The target is a DNA-binding transcriptional regulator of the XRE family from Shewanella, possibly just one domain of the protein. The binder is a nanobody of 116 residues, numbered sequentially rather than by an antibody scheme.

Target sequence: MSVGSVIKQRRIALNMKQEDVAETIGVTVQTYGKWENDKTEPKASQIAALSSLLNLPEKVICSGKYPENISDNPMQFMNKFGKLVHHVDDFSLVLTMYDFIEDEEGFYKALLKESELPKEHFEG

Starting nanobody: QVQLVESGGGLVQPRGSLRLSCAASGFTFSGYIMSWYRQAPGKEREMVSTIFTSGDITNYSDSVKGRFTISRDNAKNTVYLHMNSLKPEDTAVYYCNANSYLRDPWGQGTQVTVSS

The two are predicted to dock like this:
């Protein structure tokens, strides 16, 4: 896949027109269209704006590799996970999850937000 | 558990108003783009409105533009759809959807019926 195809695929998934993205980013529709068609590439600051608008990590945009949807329905994933977790001890579960965490700091921050615990519990 | 629970549906007269709510739990609400979809009997599910993570960017289908307003309250993990000037063709089951680039959970839906 390419930078252009990644942003195009995401825009379509969000039911957005090229005009909508171009207006929000502050470029012409023609300029944006060239990005989608891989005629030119957005600048670094424009990639940051696309990342924010499309809710898509800059890493995914820059790599040109759109990950496959791991689950079409998070509830379906949760059902499978819940069944498996009863057959895995807590230590093995943590070690297994650790191997798949690419952003440890981001993971802790996300868990902190979901836990509603005070920030001071986890600052070191 | 990931949950999206719609409420506020019901029976309303033409040109009436309703406010739908979708309460979210089990995920980081502020990181998701929130949408309302609807499905009328015998028709395919269609997008009604979308509100992006910032809350400043919204999108509406042409059929509801100017009549419906989407909003979100990240402190309450809730997205709203204010529906004004309702028409019989707005009759449908309205679904709440949350979207990240990896996940796309759905609510169970709330019925809106506009009497003719």
């Amino acid at each position: 896949m390419s930078v252009g195809s990644v942003i195009k695929q995401r825009r379509i998934a969000l039911n957005m027109k090229q005009e909508d993205v171009a207006e929000t980013i502050g470029v012409t529709v023609q300029t944006y269209g060239k990005w989608e068609n891989d005629k030119t590439e957005p600048k670094a600051s424009q990639i940051a704006a696309l990342s924010s608008l499309l809710n898509l990590p800059e890493k995914v945009i820059c790599s040109g590799k759109y990950p496959e949807n791991i689950s079409d329905n998070p509830m379906q994933f949760m059902n499978k996970f819940g069944k498996l977790v009863h057959h895995v001890d807590d230590f093995s579960l943590v070690l297994t999850m650790y191997d798949f965490i690419e952003d440890e700091e981001g993971f802790y921050k996300a868990l902190l937000k979901e836990s509603e615990l005070p920030k001071e519990h986890f600052e070191g | 558990q990931v949950q999206l629970v719609e409420s506020g549906g019901g029976l309303v007269q033409p040109r009436g108003s309703l406010r739908l709510s979708c309460a979210a739990s089990g995920f980081t609400f502020s990181g998701y783009i929130m949408s309302w979809y609807r499905q009328a009997p015998g028709k395919e599910r269609e997008m009604v409105s979308t509100i992006f993570t910032s809350g400043d960017i919204t999108n509406y289908s042409d059929s509801v533009k100017g009549r419906f307003t989407i909003s979100r309250d990240n402190a309450k993990n809730t997205v709203y759809l204010h529906m004004n000037s309702l028409k019989p063709e707005d009759t449908a089951v309205y679904y709440c959807n949350a979207n990240s680039y990896l996940r796309d959970p759905w609510g169970q839906g709330t019925q809106v019926t506009v009497s003719s």

The target site spans helix residues Arg10, Ala13, Leu14, Asp20, Thr24, Leu53, Leu54, Val60 and Asp72, and loop residues Asn15 to Lys17, Asn55 to Pro57, Tyr66 and Pro67. All structures and binding effects described here are computed, not measured.

Each mutant is made from and compared with the parent, the best design so far. The first parent is the starting nanobody, which cannot be placed reliably on the target.

What happens when F27P and I33N in CDR1 are combined with F52S in CDR2 and Y101F in CDR3?

Result: Predicted affinity decreases. Three large nonpolar side chains are lost, along with a tyrosine hydroxyl, but neither design has a dependable pose to show which loss matters.

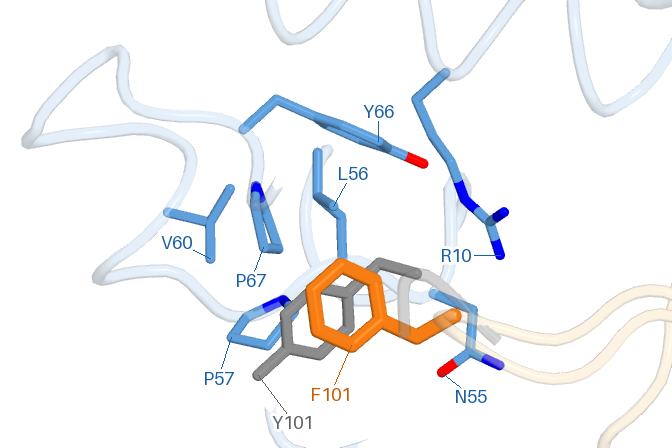
Y101F near target Arg10, Pro57 and Pro67, with the old side chain gray, the new one orange and target residues blue. In every panel, a dashed line is a polar contact in that particular model; a bond that most other predictions lack is treated as absent in the text.

What do G31N in CDR1 and I57T in CDR2 do together?

Result: The pair is predicted to be harmless, with no gain either. Both positions become more polar, the placement remains uncertain, and the parent is kept.

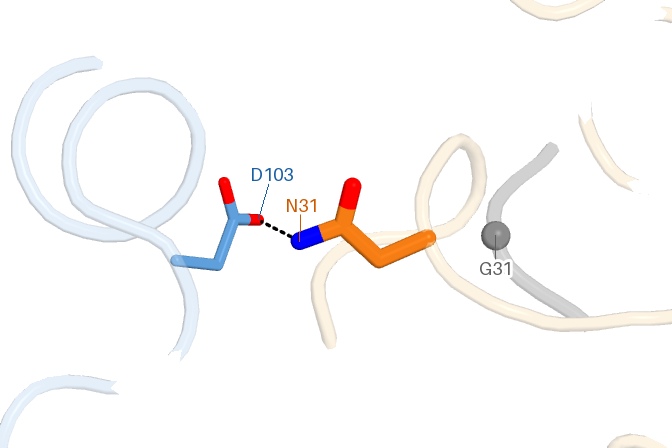
G31N, shown with target Asp103.

How does a mutant carrying G31H, Y32T, F52N and Y101I fare?

Result: The predicted effect is negative. Each of the three CDRs gives up an aromatic residue, possibly removing useful surface, though no reliable contacts are available to check this.

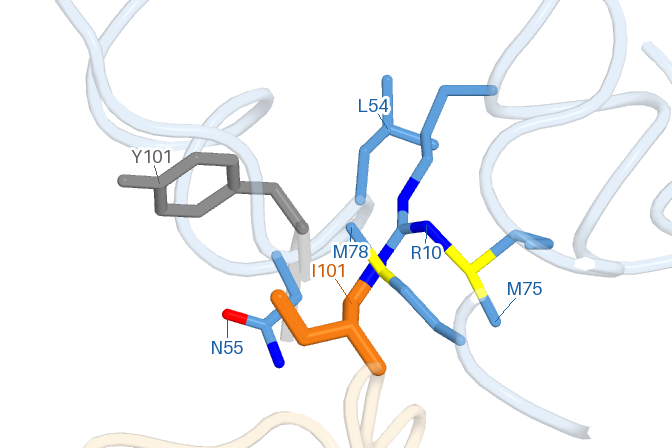
Y101I near target Arg10, Leu54 and Asn55, with the old binder overlaid on the new pose.

What is the effect of F27Y, T53Y, S100W and L102V?

Result: The set is computed to be unfavorable. Large rings at binder positions 53 in CDR2 and 100 in CDR3 come with no settled pose, leaving the decline unexplained.

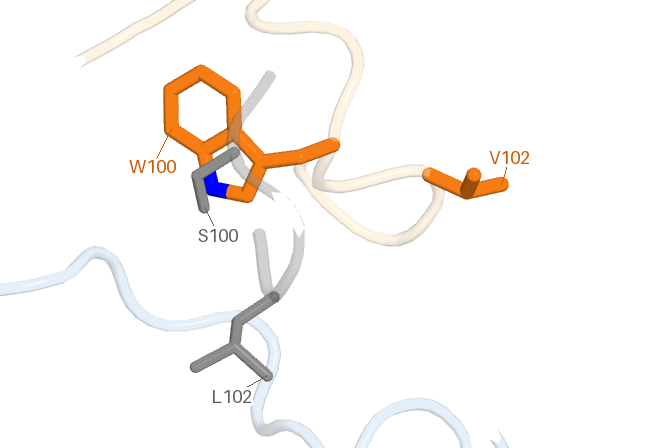
L102V and S100W, with the old binder overlaid on the new pose and no target residue close enough to draw.

How do F27W, I33L and F52L affect CDR1 and CDR2 recognition of the target?

Result: They are predicted to be harmful. All three positions stay hydrophobic while changing shape, but without a trustworthy pose no particular misfit can be identified.

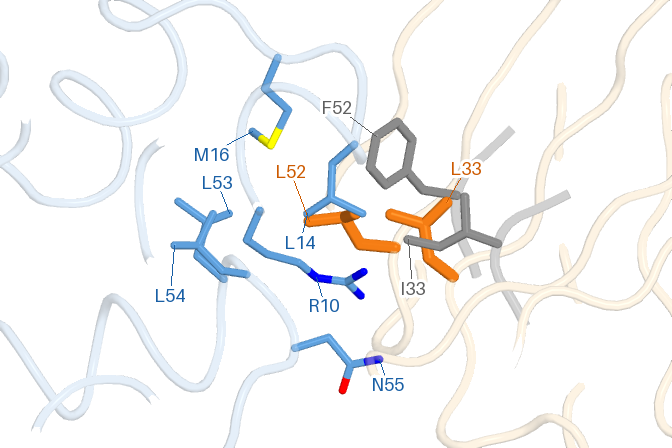
I33L and F52L near target Leu14, Met16, Leu53 and Leu54.

What follows from F27V and G31D in CDR1 with Y101I in CDR3?

Result: Predicted affinity falls. Two rings give way to branched side chains and CDR1 gains a negative charge. The binding mode stays unresolved, as does the cause.

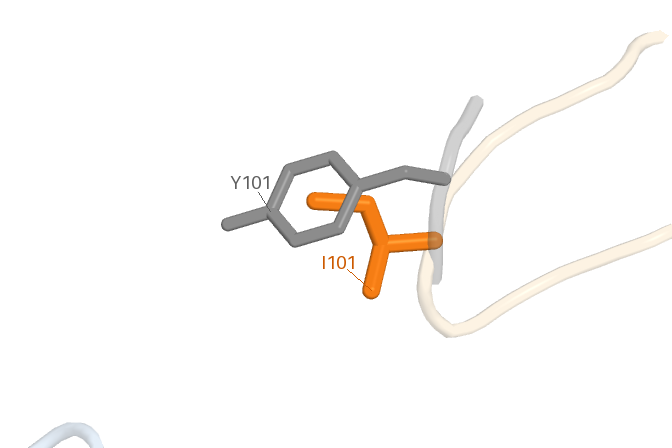
Y101I, with the old binder overlaid on the new pose and no target residue within drawing range.

How does the nanobody respond to G26R, T28I, G31L and S100T?

Result: The predicted effect is neutral. CDR1 accepts extra bulk and a positive charge but finds no clear footing on the target, so the parent stays.

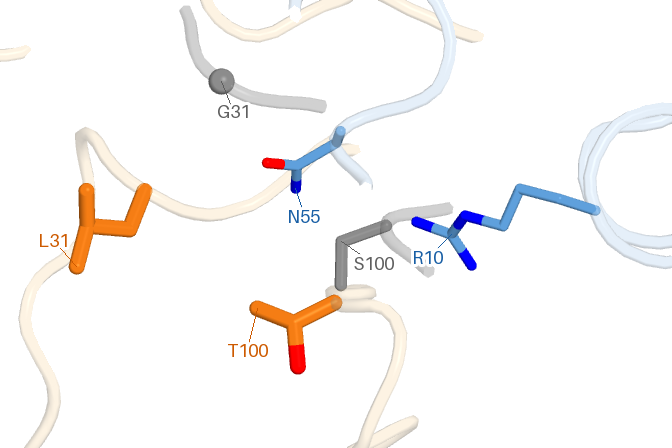
S100T and G31L near target Arg10 and Asn55.

What about T28K, Y32S and I33L in CDR1 with L102N in CDR3?

Result: This combination is computed to be unfavorable. Serine and asparagine offer less nonpolar surface than the residues they replace, although the uncertain pose prevents linking that to an interface.

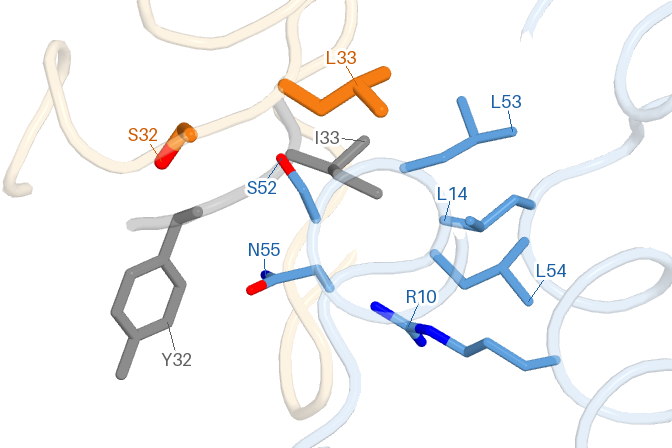
I33L and Y32S near target Leu14, Leu53, Leu54 and Asn55.

What happens to predicted affinity with N99R and D104N in CDR3?

Result: It decreases. Both substitutions make the loop more positive, which may suit this target poorly, but there are no dependable contacts to support the idea.

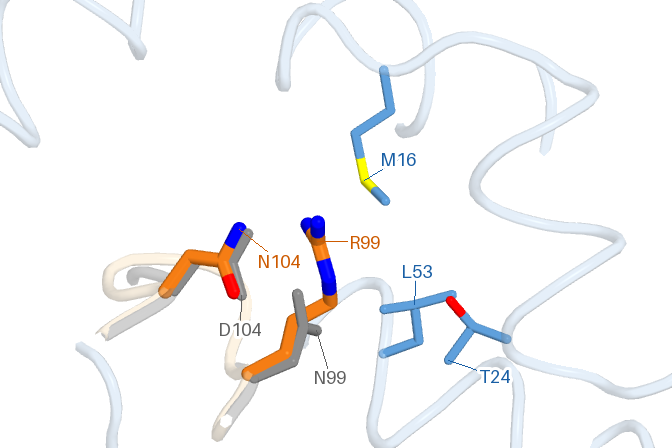
N99R and D104N near target Met16, Thr24 and Leu53, with the old binder overlaid on the new pose.

How do G26H, Y101S and R103L compare with the parent?

Result: The predicted effect is negative. CDR3 loses a ring and a positive charge while CDR1 loses a flexible glycine, and the modelled placement is too uncertain to separate these changes.

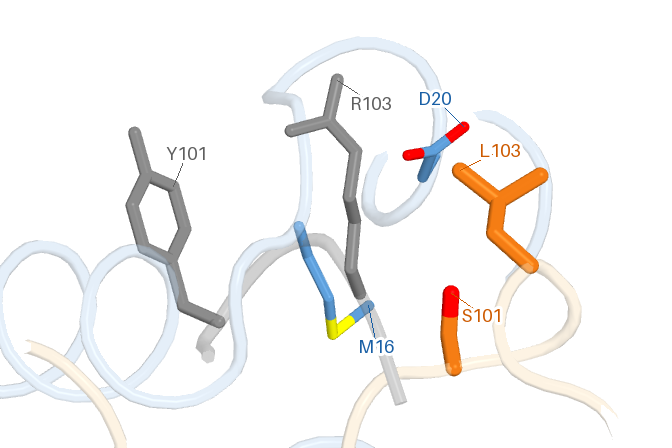
Y101S and R103L near target Met16 and Asp20, with the old binder overlaid on the new pose.

What do T53L in CDR2 and N99D and S100N in CDR3 do?

Result: Predicted affinity increases, and the mutant becomes the parent. A credible pose now appears. Binder Asp99 forms a salt bridge with target Arg10, binder Leu53 rests against target Asn55, and binder Asn100 grazes both target residues.

The charge pair plausibly anchors CDR3, and would also explain the decline in the mutant with arginine at position 99. Since the three substitutions arrive together, however, none can take sole credit.

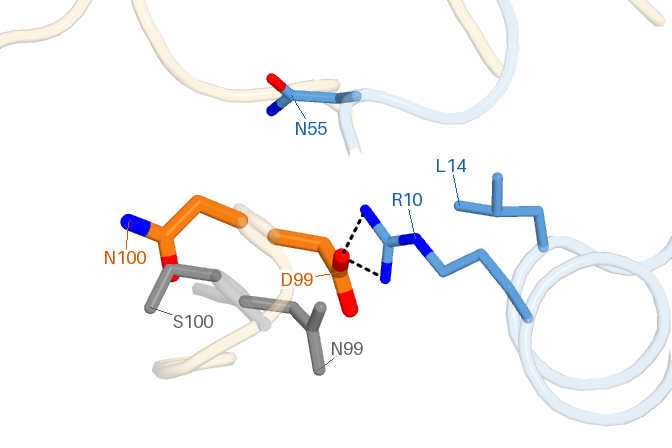
N99D and S100N near target Arg10, Leu14 and Asn55.

What is the outcome of F52L, D99G and L102Y?

Result: They are predicted to be very harmful, and the pose is no longer reliable. In the parent, binder Phe52 lies against target Met16 and Leu53, and binder Leu102 against target Pro67 and Ile70. Glycine cannot reproduce the salt bridge from Asp99 to target Arg10, a likely cost, though reshaping the two hydrophobic contacts may contribute.

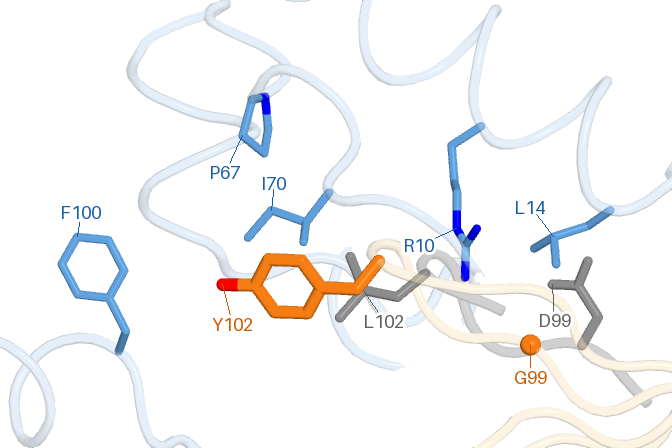
L102Y and D99G near target Arg10, Leu14, Pro67 and Ile70.

How does the interface take G31T, I57M, L102F and R103Y?

Result: The set is computed to be unfavorable, and confidence in the pose is lost. In the parent, binder Gly31 makes a backbone hydrogen bond to target Asn55, binder Ile57 touches target Leu53, and binder Arg103 touches target Ile70. A ring may fit less well than the binder's Leu102 beside target Pro67, but every substitution here alters a contacting residue.

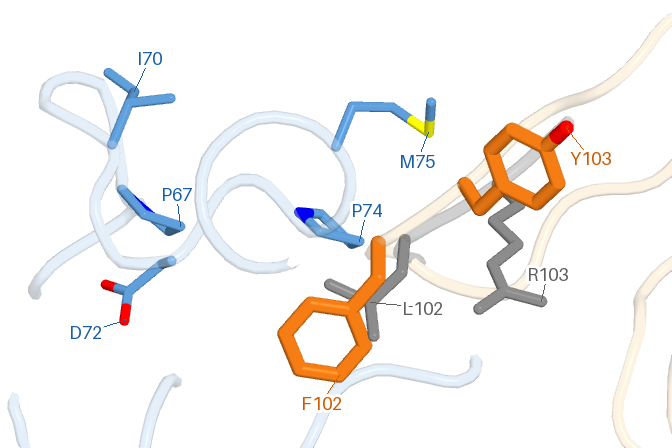
L102F and R103Y near target Pro67, Ile70 and Asp72.

What do L53N and N59H in CDR2 bring?

Result: Predicted affinity decreases, with no secure placement. In the parent, binder Leu53 contacts target Asn55, and binder Asn59 hydrogen-bonds to the backbone of target Asn15. Asparagine may cover less surface than leucine, or histidine may miss the hydrogen-bond geometry.

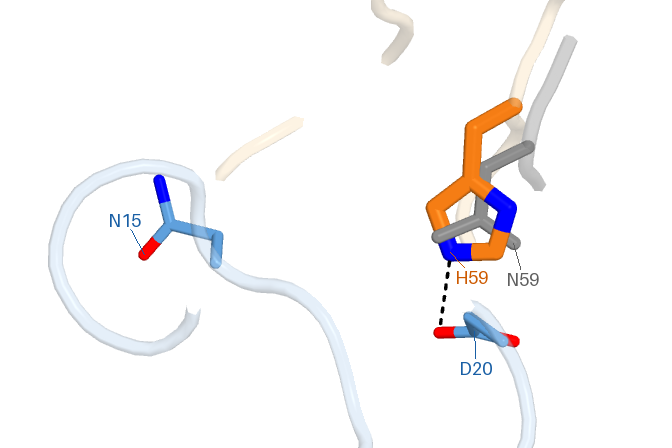
N59H near target Asn15 and Asp20.

What is the effect of R103Y and D104S in CDR3?

Result: The pair is predicted to be helpful and is carried forward. Neither new residue touches the target consistently, nor did Asp104, and the contacts of binder Arg103 and Leu102 with target Ile70 disappear. Contacts therefore do not explain the gain, which may reflect a change in the loop's preferred shape.

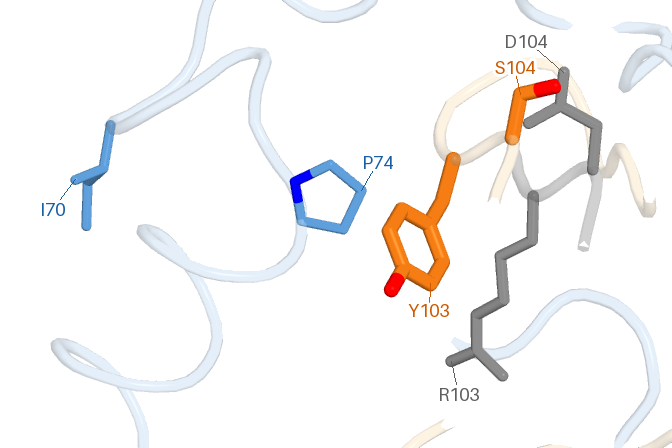
R103Y and D104S near target Ile70 and Pro74.

How do G31N in CDR1 and F52V, G55P and N59Y in CDR2 fare together?

Result: Predicted affinity increases sharply, making this the new parent. Binder Tyr59 trades the hydrogen bond to the target Asn15 backbone for one to Thr24, and lies against target Met16, Asp20 and Leu53. Binder Val52 keeps target Leu53 but releases Met16, perhaps making room for that ring. Binder Asn31 retains the backbone hydrogen bond to target Asn55, while binder Pro55 has no steady contact.

Elsewhere, binder Ile33 gains target Leu54, framework Tyr37 gains target Asn15, and binder Ile57 shifts from target Leu53 to Thr24. Tyrosine's combination of packing surface and hydroxyl is an attractive explanation, but no mutant isolates it.

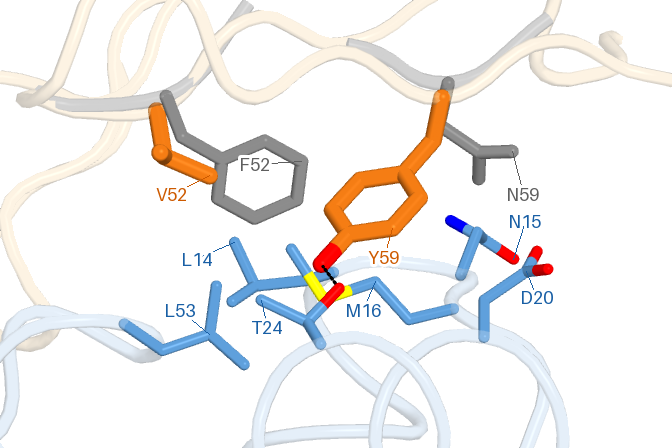
N59Y and F52V near target Met16, Asp20, Thr24 and Leu53.

What happens with Y32S, Y101I and L102Y?

Result: The predicted effect is strongly negative, and the pose becomes uncertain. In the parent, binder Tyr32 only brushes target Asn55, whereas binder Tyr101 nestles among target Arg10, Leu56, Pro57 and Pro67. Isoleucine probably cannot fill that space as tyrosine does. Replacing binder Leu102, which also meets target Pro67, may add to the cost.

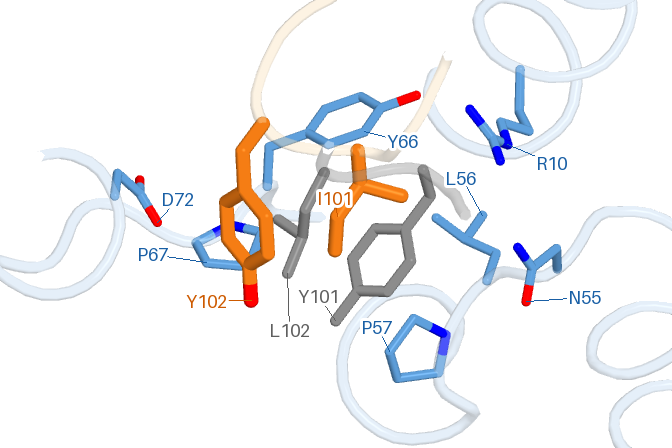
Y101I and L102Y near target Arg10, Leu56, Pro57 and Pro67.

What do N31D in CDR1 and Y101E in CDR3 do?

Result: They are computed to be highly unfavorable, leaving no dependable pose. Glutamate might seem a partner for target Arg10, but it replaces the tyrosine with a charge beside nonpolar target Leu56, Pro57 and Pro67, probably a poor exchange. Aspartate could in principle keep the backbone hydrogen bond to target Asn55, though its charge may also hurt.

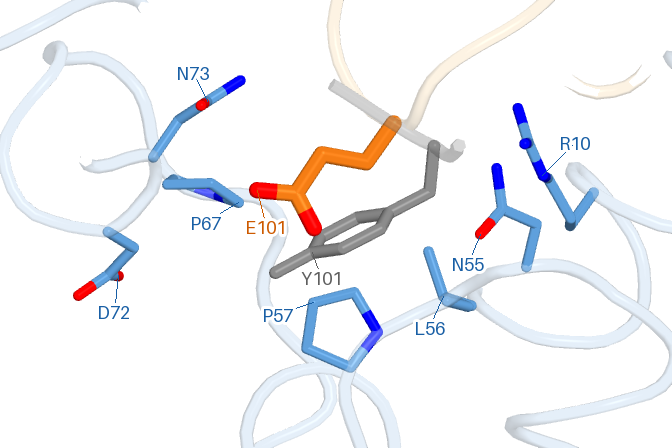
Y101E near target Arg10, Leu56, Pro57 and Pro67.

The best design overall carries G31N, F52V, T53L, G55P, N59Y, N99D, S100N, R103Y and D104S. Its predicted binding is far better than that of the starting nanobody, and its modelled interface is moderately confident.

Final nanobody: QVQLVESGGGLVQPRGSLRLSCAASGFTFSNYIMSWYRQAPGKEREMVSTIVLSPDITYYSDSVKGRFTISRDNAKNTVYLHMNSLKPEDTAVYYCNADNYLYSPWGQGTQVTVSS

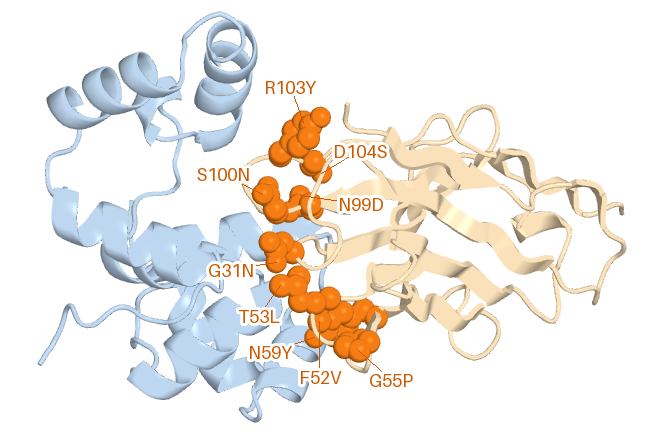
The final complex, with the target pale blue, the binder pale orange and side chains that differ from the start as orange spheres.

For this target, the predictions favor an acid at binder position 99 to pair with target Arg10, tyrosine at 101 against the target's Leu56 and prolines, and leucine at 102 beside target Pro67. In CDR2, they favor tyrosine at 59, reaching target Met16, Asp20, Thr24 and Leu53, with aliphatic side chains at 52, 53 and 57.

Binder Ile33 adds packing against target Leu14, Leu54 and Asn55, and the backbone hydrogen bond at position 31 holds target Asn55. The framework contributes too: Tyr37 and Met47 meet target Asn15, and Asp62 forms a salt bridge with target Lys17.

The predictions argue against glycine or arginine at binder position 99, an aromatic residue at 102, and replacing Tyr101, even with phenylalanine. Because every mutant combines substitutions, these preferences are inferences from groups of changes.